A histidine on an exposed helix is the most distinctive residue of this site, an aromatic ring in a patch otherwise rich in lysine, arginine and small side chains. The target is a DUF3489 domain-containing protein from Agarilytica rhodophyticola, possibly just one domain of it, and the binder is a helical minibinder of 90 residues. All structures and outcomes here come from computation, and none has been measured by experiment.

Target sequence: MIKLTNTQTTILSNAAQRETGSIYPLPNTINKGIESRVISSLIKKQFIDEKNGDYTINANGFKAIGLAPREKSKTSKNDIILQLVSAKEGATLEALCEATSWQKHSVRGAISTLKTKGHKIVSSKDKDGSRTYTLKKDPTPSISSGH

Starting design: SMFSMIDDIIEREFVAIINEAKRRGLSPEKIRMLIGTFNGLYYLAVVAEELAERLRRAGESEEVPREIARRVLRRVLRTVRELKRFVANQ

Backbone model:
């Protein structure tokens, strides 16, 4: 195991806790004068990757702080769910499982979490008993009071 | 089915309890623990439904799958009651 400085450990540990894996924001102890040295060191040791002006912890970085590498998706699974339930006909539970590669219970949990974040996801049962989820959009205000 | 009703109860209580926890200002860590508990209840329901279906296909009377569903429902309701108490005591 390669030894890390306290600063390197802090940066990698913070990045590991972020969904993006980003090293930003850096600890307050790192000013502009030393920032490039610290980033260069992490790149040289292959603990972070550079992409589009951002630096993110990679598998080696996770290992260096004693964590299993976290799988990263370019598109979050919640975004996939929201996209599919936004479609005109919505999405069945089965279609959501296939698109996310998640089991039924994980998809149901994610839908419930999205509902607690304010997304208006509703479900209905088809004639064959399949459950379909749709995202309701806010209606345009009208003379009707149906809010 | 009883398992469809169980899933609807879990979802309803999930949303209600998490919204109440947010209103009371519970920490993100405590909210994650509540969400994890609800995800565990969804997992229990899925596993129990699979077991009930296997037993039905193996020729067991319909009372065996029904008793499995009743036990899952009792566990769900007990857990929901405990989570409501936890949130109320914060």
């Amino acid at each position: 195991m390669i030894k890390l400085t306290n600063t390197q450990t802090t940066i990698l540990s913070n990045a590991a806790q972020r969904e993006t894996g980003s090293i930003y924001p850096l600890p307050n102890t790192i000013n502009k004068g030393i920032e490039s040295r610290v980033i260069s060191s992490l790149i040289k040791k292959q603990f972070i990757d550079e992409k589009n002006g951002d630096y993110t912890i990679n598998a080696n970085g996770f290992k260096a702080i004693g964590l299993a590498p976290r799988e990263k998706s370019k598109t979050s699974k919640n975004d996939i769910i929201l996209q599919l339930v936004s479609a005109k006909e919505g999405a069945t539970l089965e279609a959501l499982c296939e698109a996310t590669s998640w089991q039924k219970h994980s998809v149901r949990g994610a839908i419930s979490t999205l509902k607690t974040k304010g997304h208006k996801i509703v479900s209905s049962k088809d004639k064959d008993g399949s459950r379909t989820y749709t995202l309701k959009k806010d209606p345009t205000p009208s003379i009707s009071s149906g809010h | 089915s009883m398992f469809s009703m169980i899933d609807d109860i879990i979802e309803r209580e999930f949303v209600a309890i998490i919204n109440e926890a947010k209103r009371r200002g519970l920490s993100p860590e405590k909210i994650r623990m509540l969400i994890g508990t609800f995800n565990g209840l969804y997992y229990l329901a899925v596993v129990a439904e699979e077991l009930a279906e296997r037993l039905r296909r193996a020729g067991e009377s319909e009372e065996v799958p029904r008793e499995i569903a009743r036990r899952v429902l009792r566990r769900v309701l007990r857990t929901v009651r405990e989570l409501k108490r936890f949130v109320a005591n914060q």

The target's helix presents that histidine, His105, followed by Arg108, Gly109, Ser112, Thr113, Lys115 and Thr116, while Lys125 and Arg131 sit on nearby strands. The binder's first helix runs from the strands to Thr116, and its second helix covers the stretch from His105 to Ser112. Each mutant is made from the working design, the best so far, and compared with it.

The predicted outcome of Y43D is a large loss of binding to the target. Tyr43, on the binder's second helix, rests against the target's His105. With aspartate there, the complex cannot be modelled with confidence, so there are no new contacts to read. A short, charged side chain probably cannot replace the broad surface that a tyrosine offers the histidine ring. Tyr43 stays.

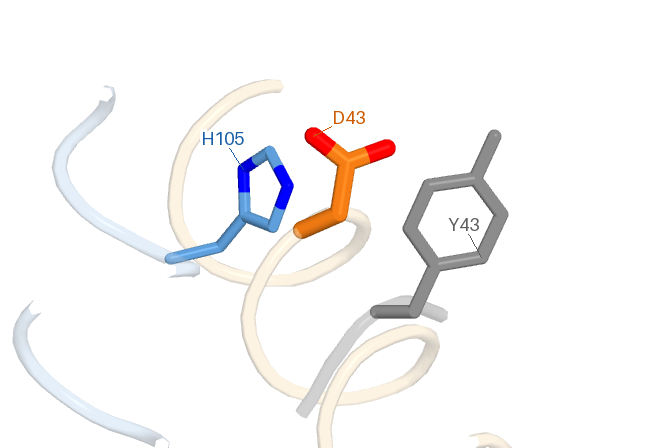
Y43D beside the target's His105, with the old side chain in gray, the new one in orange and target residues in blue. The close-ups each come from a single predicted structure, whose polar contacts are dashed; the text goes by what most predictions agree on, which may be fewer bonds.

The predicted affinity conferred by I35N trails that of the working design. Ile35, also on the second helix, only grazes the target's Thr113, and Asn35 does the same, so the contacts do not explain the loss. Isoleucine may support the binder's own hydrophobic packing in a way that a polar amide cannot. The edit is dropped.

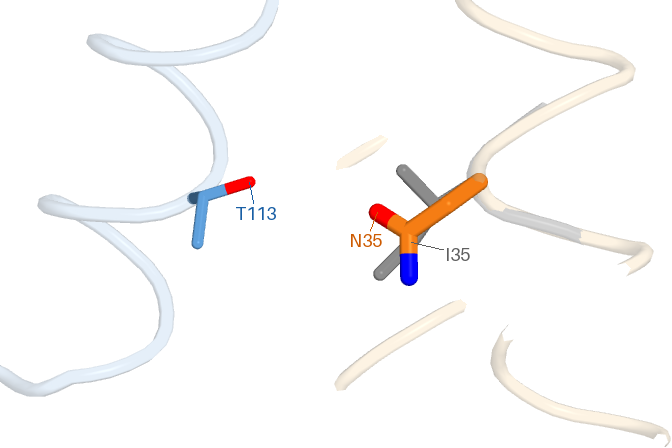
I35N near the target's Thr113, with the old binder overlaid on the new pose.

The computed binding call for S4D is no change. Ser4, near the start of the binder's first helix, hydrogen bonds to the target's Lys125 and Arg131. Asp4 instead lies against Lys125 and forms a salt bridge with it. An acid suits this basic corner, but the new charge pair seems only to repay the lost hydrogen bonds. The working design keeps Ser4.

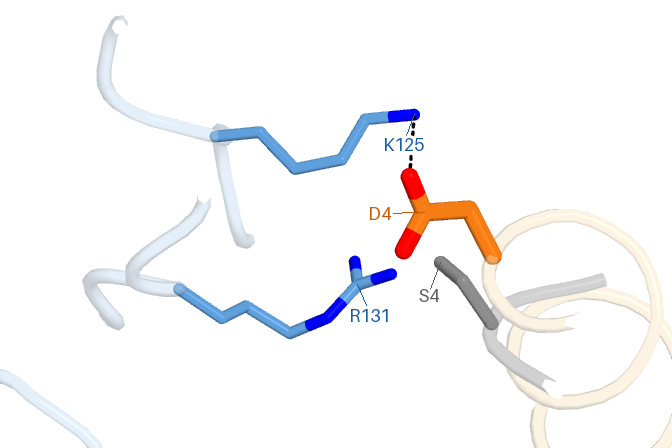
S4D with the target's Lys125 and Arg131.

Entry for D8E, E11Y and V15E together; relative to the working design, predicted binding deteriorates sharply. All three lie along the first helix, where Asp8 forms a salt bridge with the target's Arg131, Glu11 forms one with Lys115, and Val15 leans on that same lysine. The mutant has no reliable placement on the target. It lengthens one acid, swaps another for a bulky ring and puts a charge at a hydrophobic contact, but the damage cannot be assigned to any one edit. None is kept.

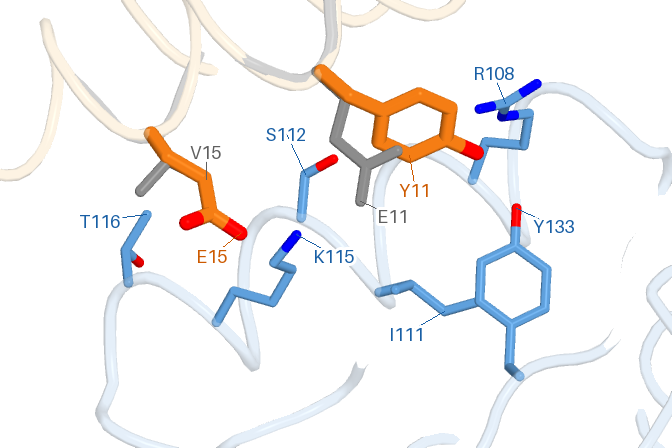
E11Y and V15E overlaid on the earlier design's pose, with the target's Arg108, Ser112, Lys115 and Thr116 among the residues drawn.

The modelled outcome of I18L, N39L and Y42Q is a large loss of binding. In the working design, the binder's Ile18 sits against the target's Thr116, and Asn39 brushes His105 and Gly109. Tyr42 spreads over His105, Arg108 and Gly109 and hydrogen bonds to Ser112. No trustworthy complex emerges for the mutant. Losing the tyrosine ring is a plausible cause, since glycine leaves room for a flat side chain to lie close to the target helix, though the other edits may contribute. All three are discarded.

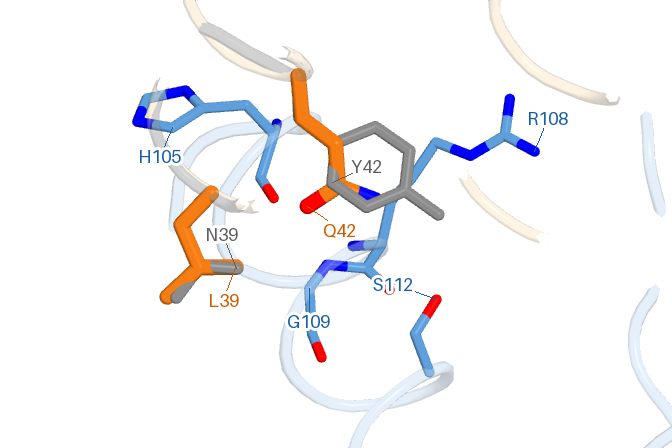
Y42Q and N39L overlaid on the earlier design's pose, facing the target's His105, Arg108, Gly109 and Ser112.

The expected affinity conferred by N19Q about equals that of the working design. Asn19, on the binder's first helix, just reaches the target's Thr116, and the longer glutamine settles against it more fully. The added contact brings no evident benefit, perhaps because it lies at the solvent-exposed rim of the site. Asn19 stays.

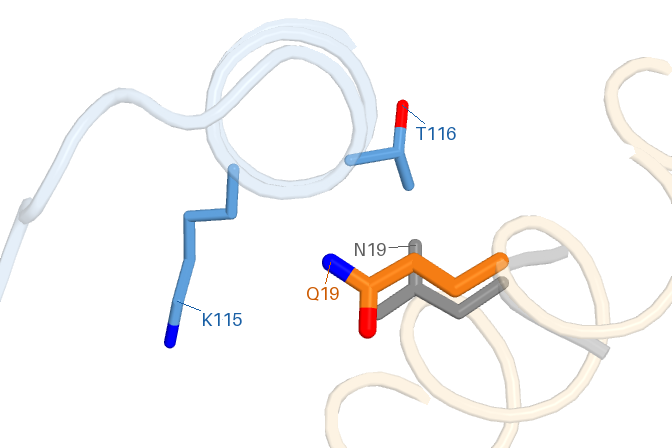
N19Q near the target's Lys115 and Thr116.

The predicted binding call for N19S is no change. The shorter serine makes no lasting contact with the target, and elsewhere the binder's Ser4 loses its hydrogen bond to Arg131. With longer and shorter polar side chains faring alike, position 19 appears to contribute little. The working design is unchanged.

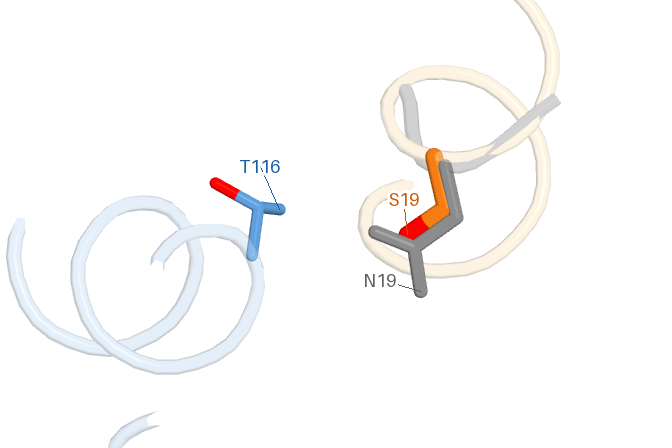
N19S with the target's Thr116.

Entry for S4W, E11K and F14H together; computed binding falls far below that of the working design. Before the edits, Ser4 hydrogen bonds to the target's strands, Glu11 pairs with Lys115, and Phe14 covers Gly109, Ser112 and Thr116. Afterwards the binder's position is too uncertain to yield contacts. Tryptophan could crowd the strands, lysine could repel Lys115, and histidine is a smaller, more polar cover than phenylalanine. These possibilities cannot be separated, and the set is dropped.

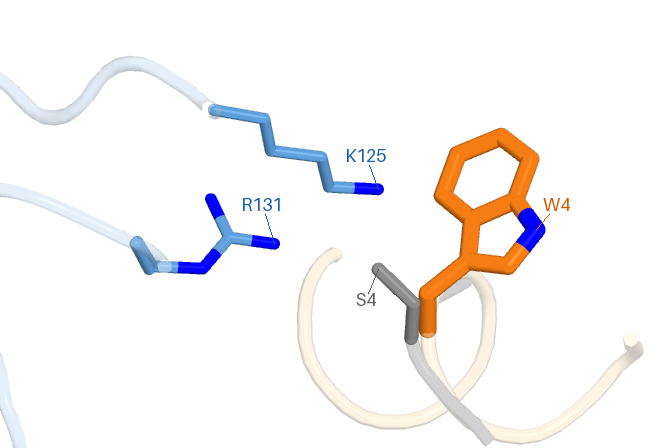
S4W overlaid on the earlier design's pose, next to the target's Lys125 and Arg131.

The predicted outcome of I35G is a large loss of binding. The binder's Ile35 has only its faint contact with the target's Thr113 to lose, yet the glycine mutant gives no dependable model of the complex. Asparagine and glycine both remove hydrophobic bulk and both are poor helix formers, with glycine the more extreme. This suggests that Ile35 helps hold the binding surface in shape, and it is retained.

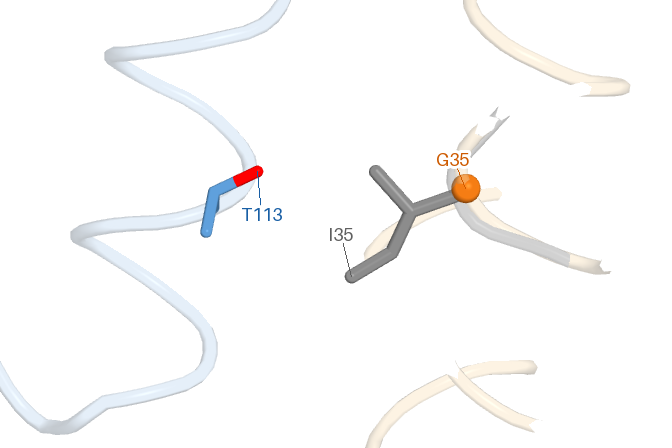
I35G overlaid on the earlier design's pose, near the target's Thr113.

The modelled affinity conferred by V46N exceeds that of the working design. Val46, a turn beyond Tyr42 and Tyr43 on the second helix, lies against the target's His105, and so does Asn46. The contacts therefore leave the gain unexplained. An amide may be a better neighbour for a partly exposed histidine, although no new hydrogen bond appears. V46N joins the working design.

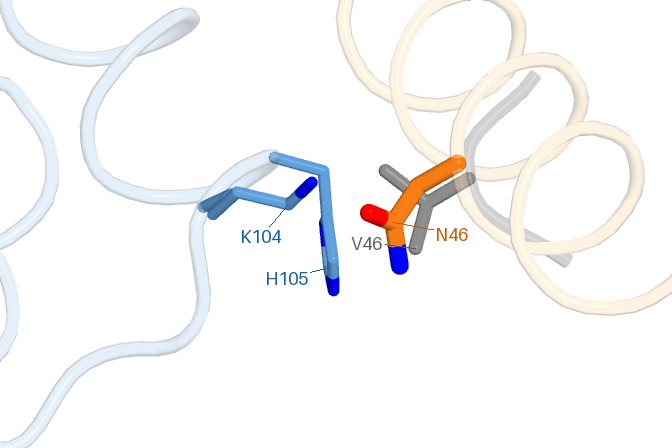
V46N beside the target's Lys104 and His105.

The computed binding call for Y42F is a loss. Phe42 still covers the target's His105, Arg108 and Gly109, but without the hydroxyl it cannot hydrogen bond to Ser112. The binder's Asp8 and Glu11 gain salt bridges with Arg108, and these do not make up the difference. Because the ring contacts survive, the hydroxyl itself seems to matter, perhaps by satisfying a serine that the binder shields from water. Tyr42 stays.

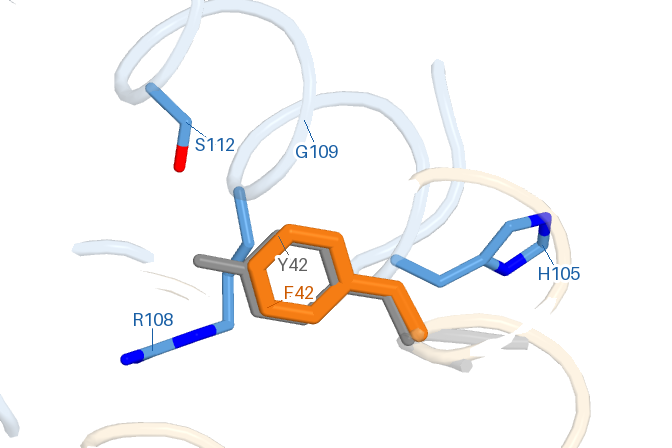
Y42F against the target's His105, Arg108, Gly109 and Ser112.

Entry for D7Y; relative to the working design, predicted binding improves. Asp7, on the first helix, both touches the target's Arg108 and forms a salt bridge with it. Tyr7 gives up the charge pair and keeps the packing. The binder also repositions on the target, and its Ser4 loses the hydrogen bond to Lys125. An aromatic face suits arginine's flat, charged end and may be worth more than an exposed salt bridge, though the new placement could share the credit. D7Y is carried forward.

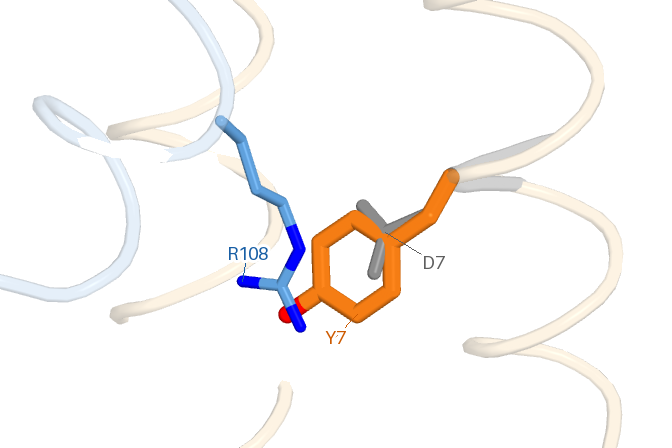
D7Y at the target's Arg108, with the old binder overlaid on the new pose.

The predicted outcome of S4D, E11D and G36R together is a gain in binding. Asp4 trades serine's remaining hydrogen bond, to the target's Arg131, for close contact and a salt bridge with Lys125. Shortening Glu11 to aspartate breaks the salt bridge with Lys115 and leaves a light touch on Ser112. Arg36, on the second helix, has no persistent target contact, like the glycine before it, but may stabilise that helix. The binder again settles a little differently. S4D alone was neutral in an earlier background, and the source of this gain remains open. All three enter the working design.

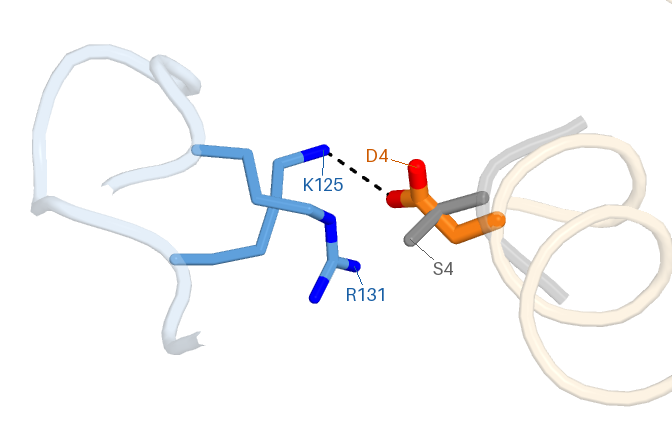
S4D in the triple mutant, with the target's Lys125 and Arg131.

The expected affinity conferred by F14T trails that of the working design. In the current placement, the binder's Phe14 lies across the target's Ser112, Thr113 and Thr116, whereas Thr14 reaches only Ser112. These small target side chains form a shallow surface that seems to need a large ring to cover it. Phe14 stays.

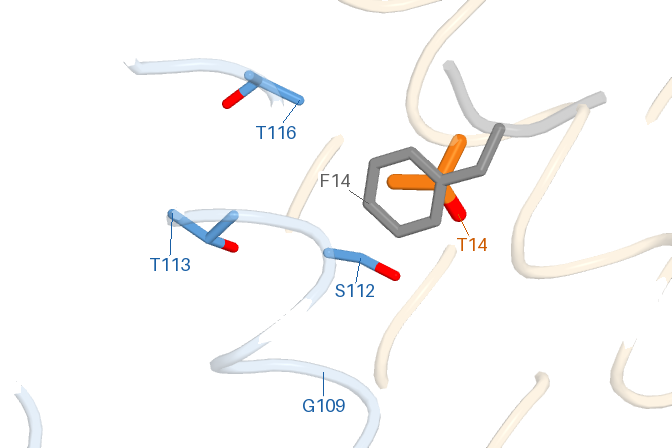
F14T opposite the target's Gly109, Ser112, Thr113 and Thr116.

The modelled binding call for F14P, I18L and N39D together is a large loss. The edits replace the ring over the target's Ser112, Thr113 and Thr116, the isoleucine against Thr116, and an asparagine that now only skims Gly109. The mutant finds no convincing way to sit on the target. Proline removes the ring and is likely to distort the first helix, making it a natural suspect, but no edit is isolated. I18L has appeared only alongside other edits, so its own effect is unknown. None is kept.

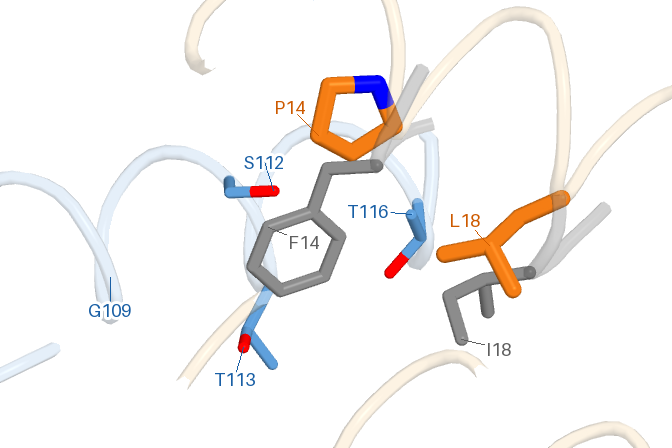
F14P and I18L with the target's Gly109, Ser112, Thr113 and Thr116.

Entry for D8R; relative to the working design, computed binding persists essentially unchanged. The salt bridge from the binder's Asp8 to the target's Arg131 disappears. Arg8 lies against Arg131, bringing a like charge close to both it and Arg108. Meanwhile the binder's Asp4 picks up a salt bridge with Arg131, which may explain why the charge reversal is tolerated. Asp8 is retained.

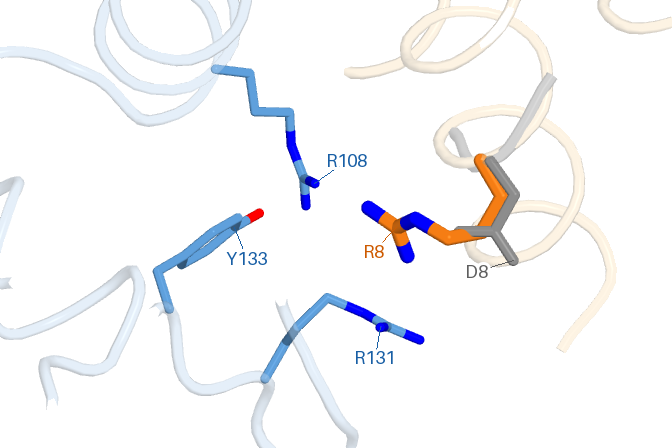
D8R among the target's Arg108, Arg131 and Tyr133.

The best design overall carries S4D, D7Y, E11D, G36R and V46N. It is predicted to bind far better than the starting design, and its interface is modelled with confidence.

Final design: SMFDMIYDIIDREFVAIINEAKRRGLSPEKIRMLIRTFNGLYYLANVAEELAERLRRAGESEEVPREIARRVLRRVLRTVRELKRFVANQ

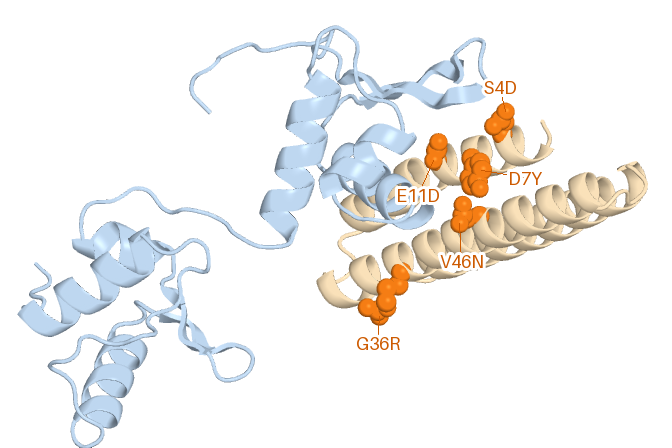
The whole final complex, with the target in pale blue, the binder in pale orange and the side chains that differ from the start as orange spheres.

Against this target, the predictions favor a binder that covers the exposed helix with aromatic rings. They favor tyrosine at binder position 42, lying over the target's His105, Arg108 and Gly109 with its hydroxyl on Ser112, and another at 43 against His105. Position 14 does best with phenylalanine across Ser112, Thr113 and Thr116, and at position 7 tyrosine is preferred to aspartate against Arg108. The binder's Val15 against Lys115, Ile18 against Thr116 and Lys22, hydrogen bonded to the Thr116 backbone, complete the modelled interface, though none is tested alone. Asparagine is favored over valine at 46, for reasons the contacts leave unclear.

Charge pairing looks more negotiable. Acids at binder positions 4 and 8 meet the target's Lys125 and Arg131, but position 8 tolerates arginine with Asp4 nearby, the best design does without a salt bridge to Lys115, and position 19 accepts polar side chains of different lengths. The predictions argue against putting small or polar residues in place of the rings at 14 and 43, removing the hydroxyl at 42, or taking the hydrophobic bulk from Ile35, however slight its contact with the target.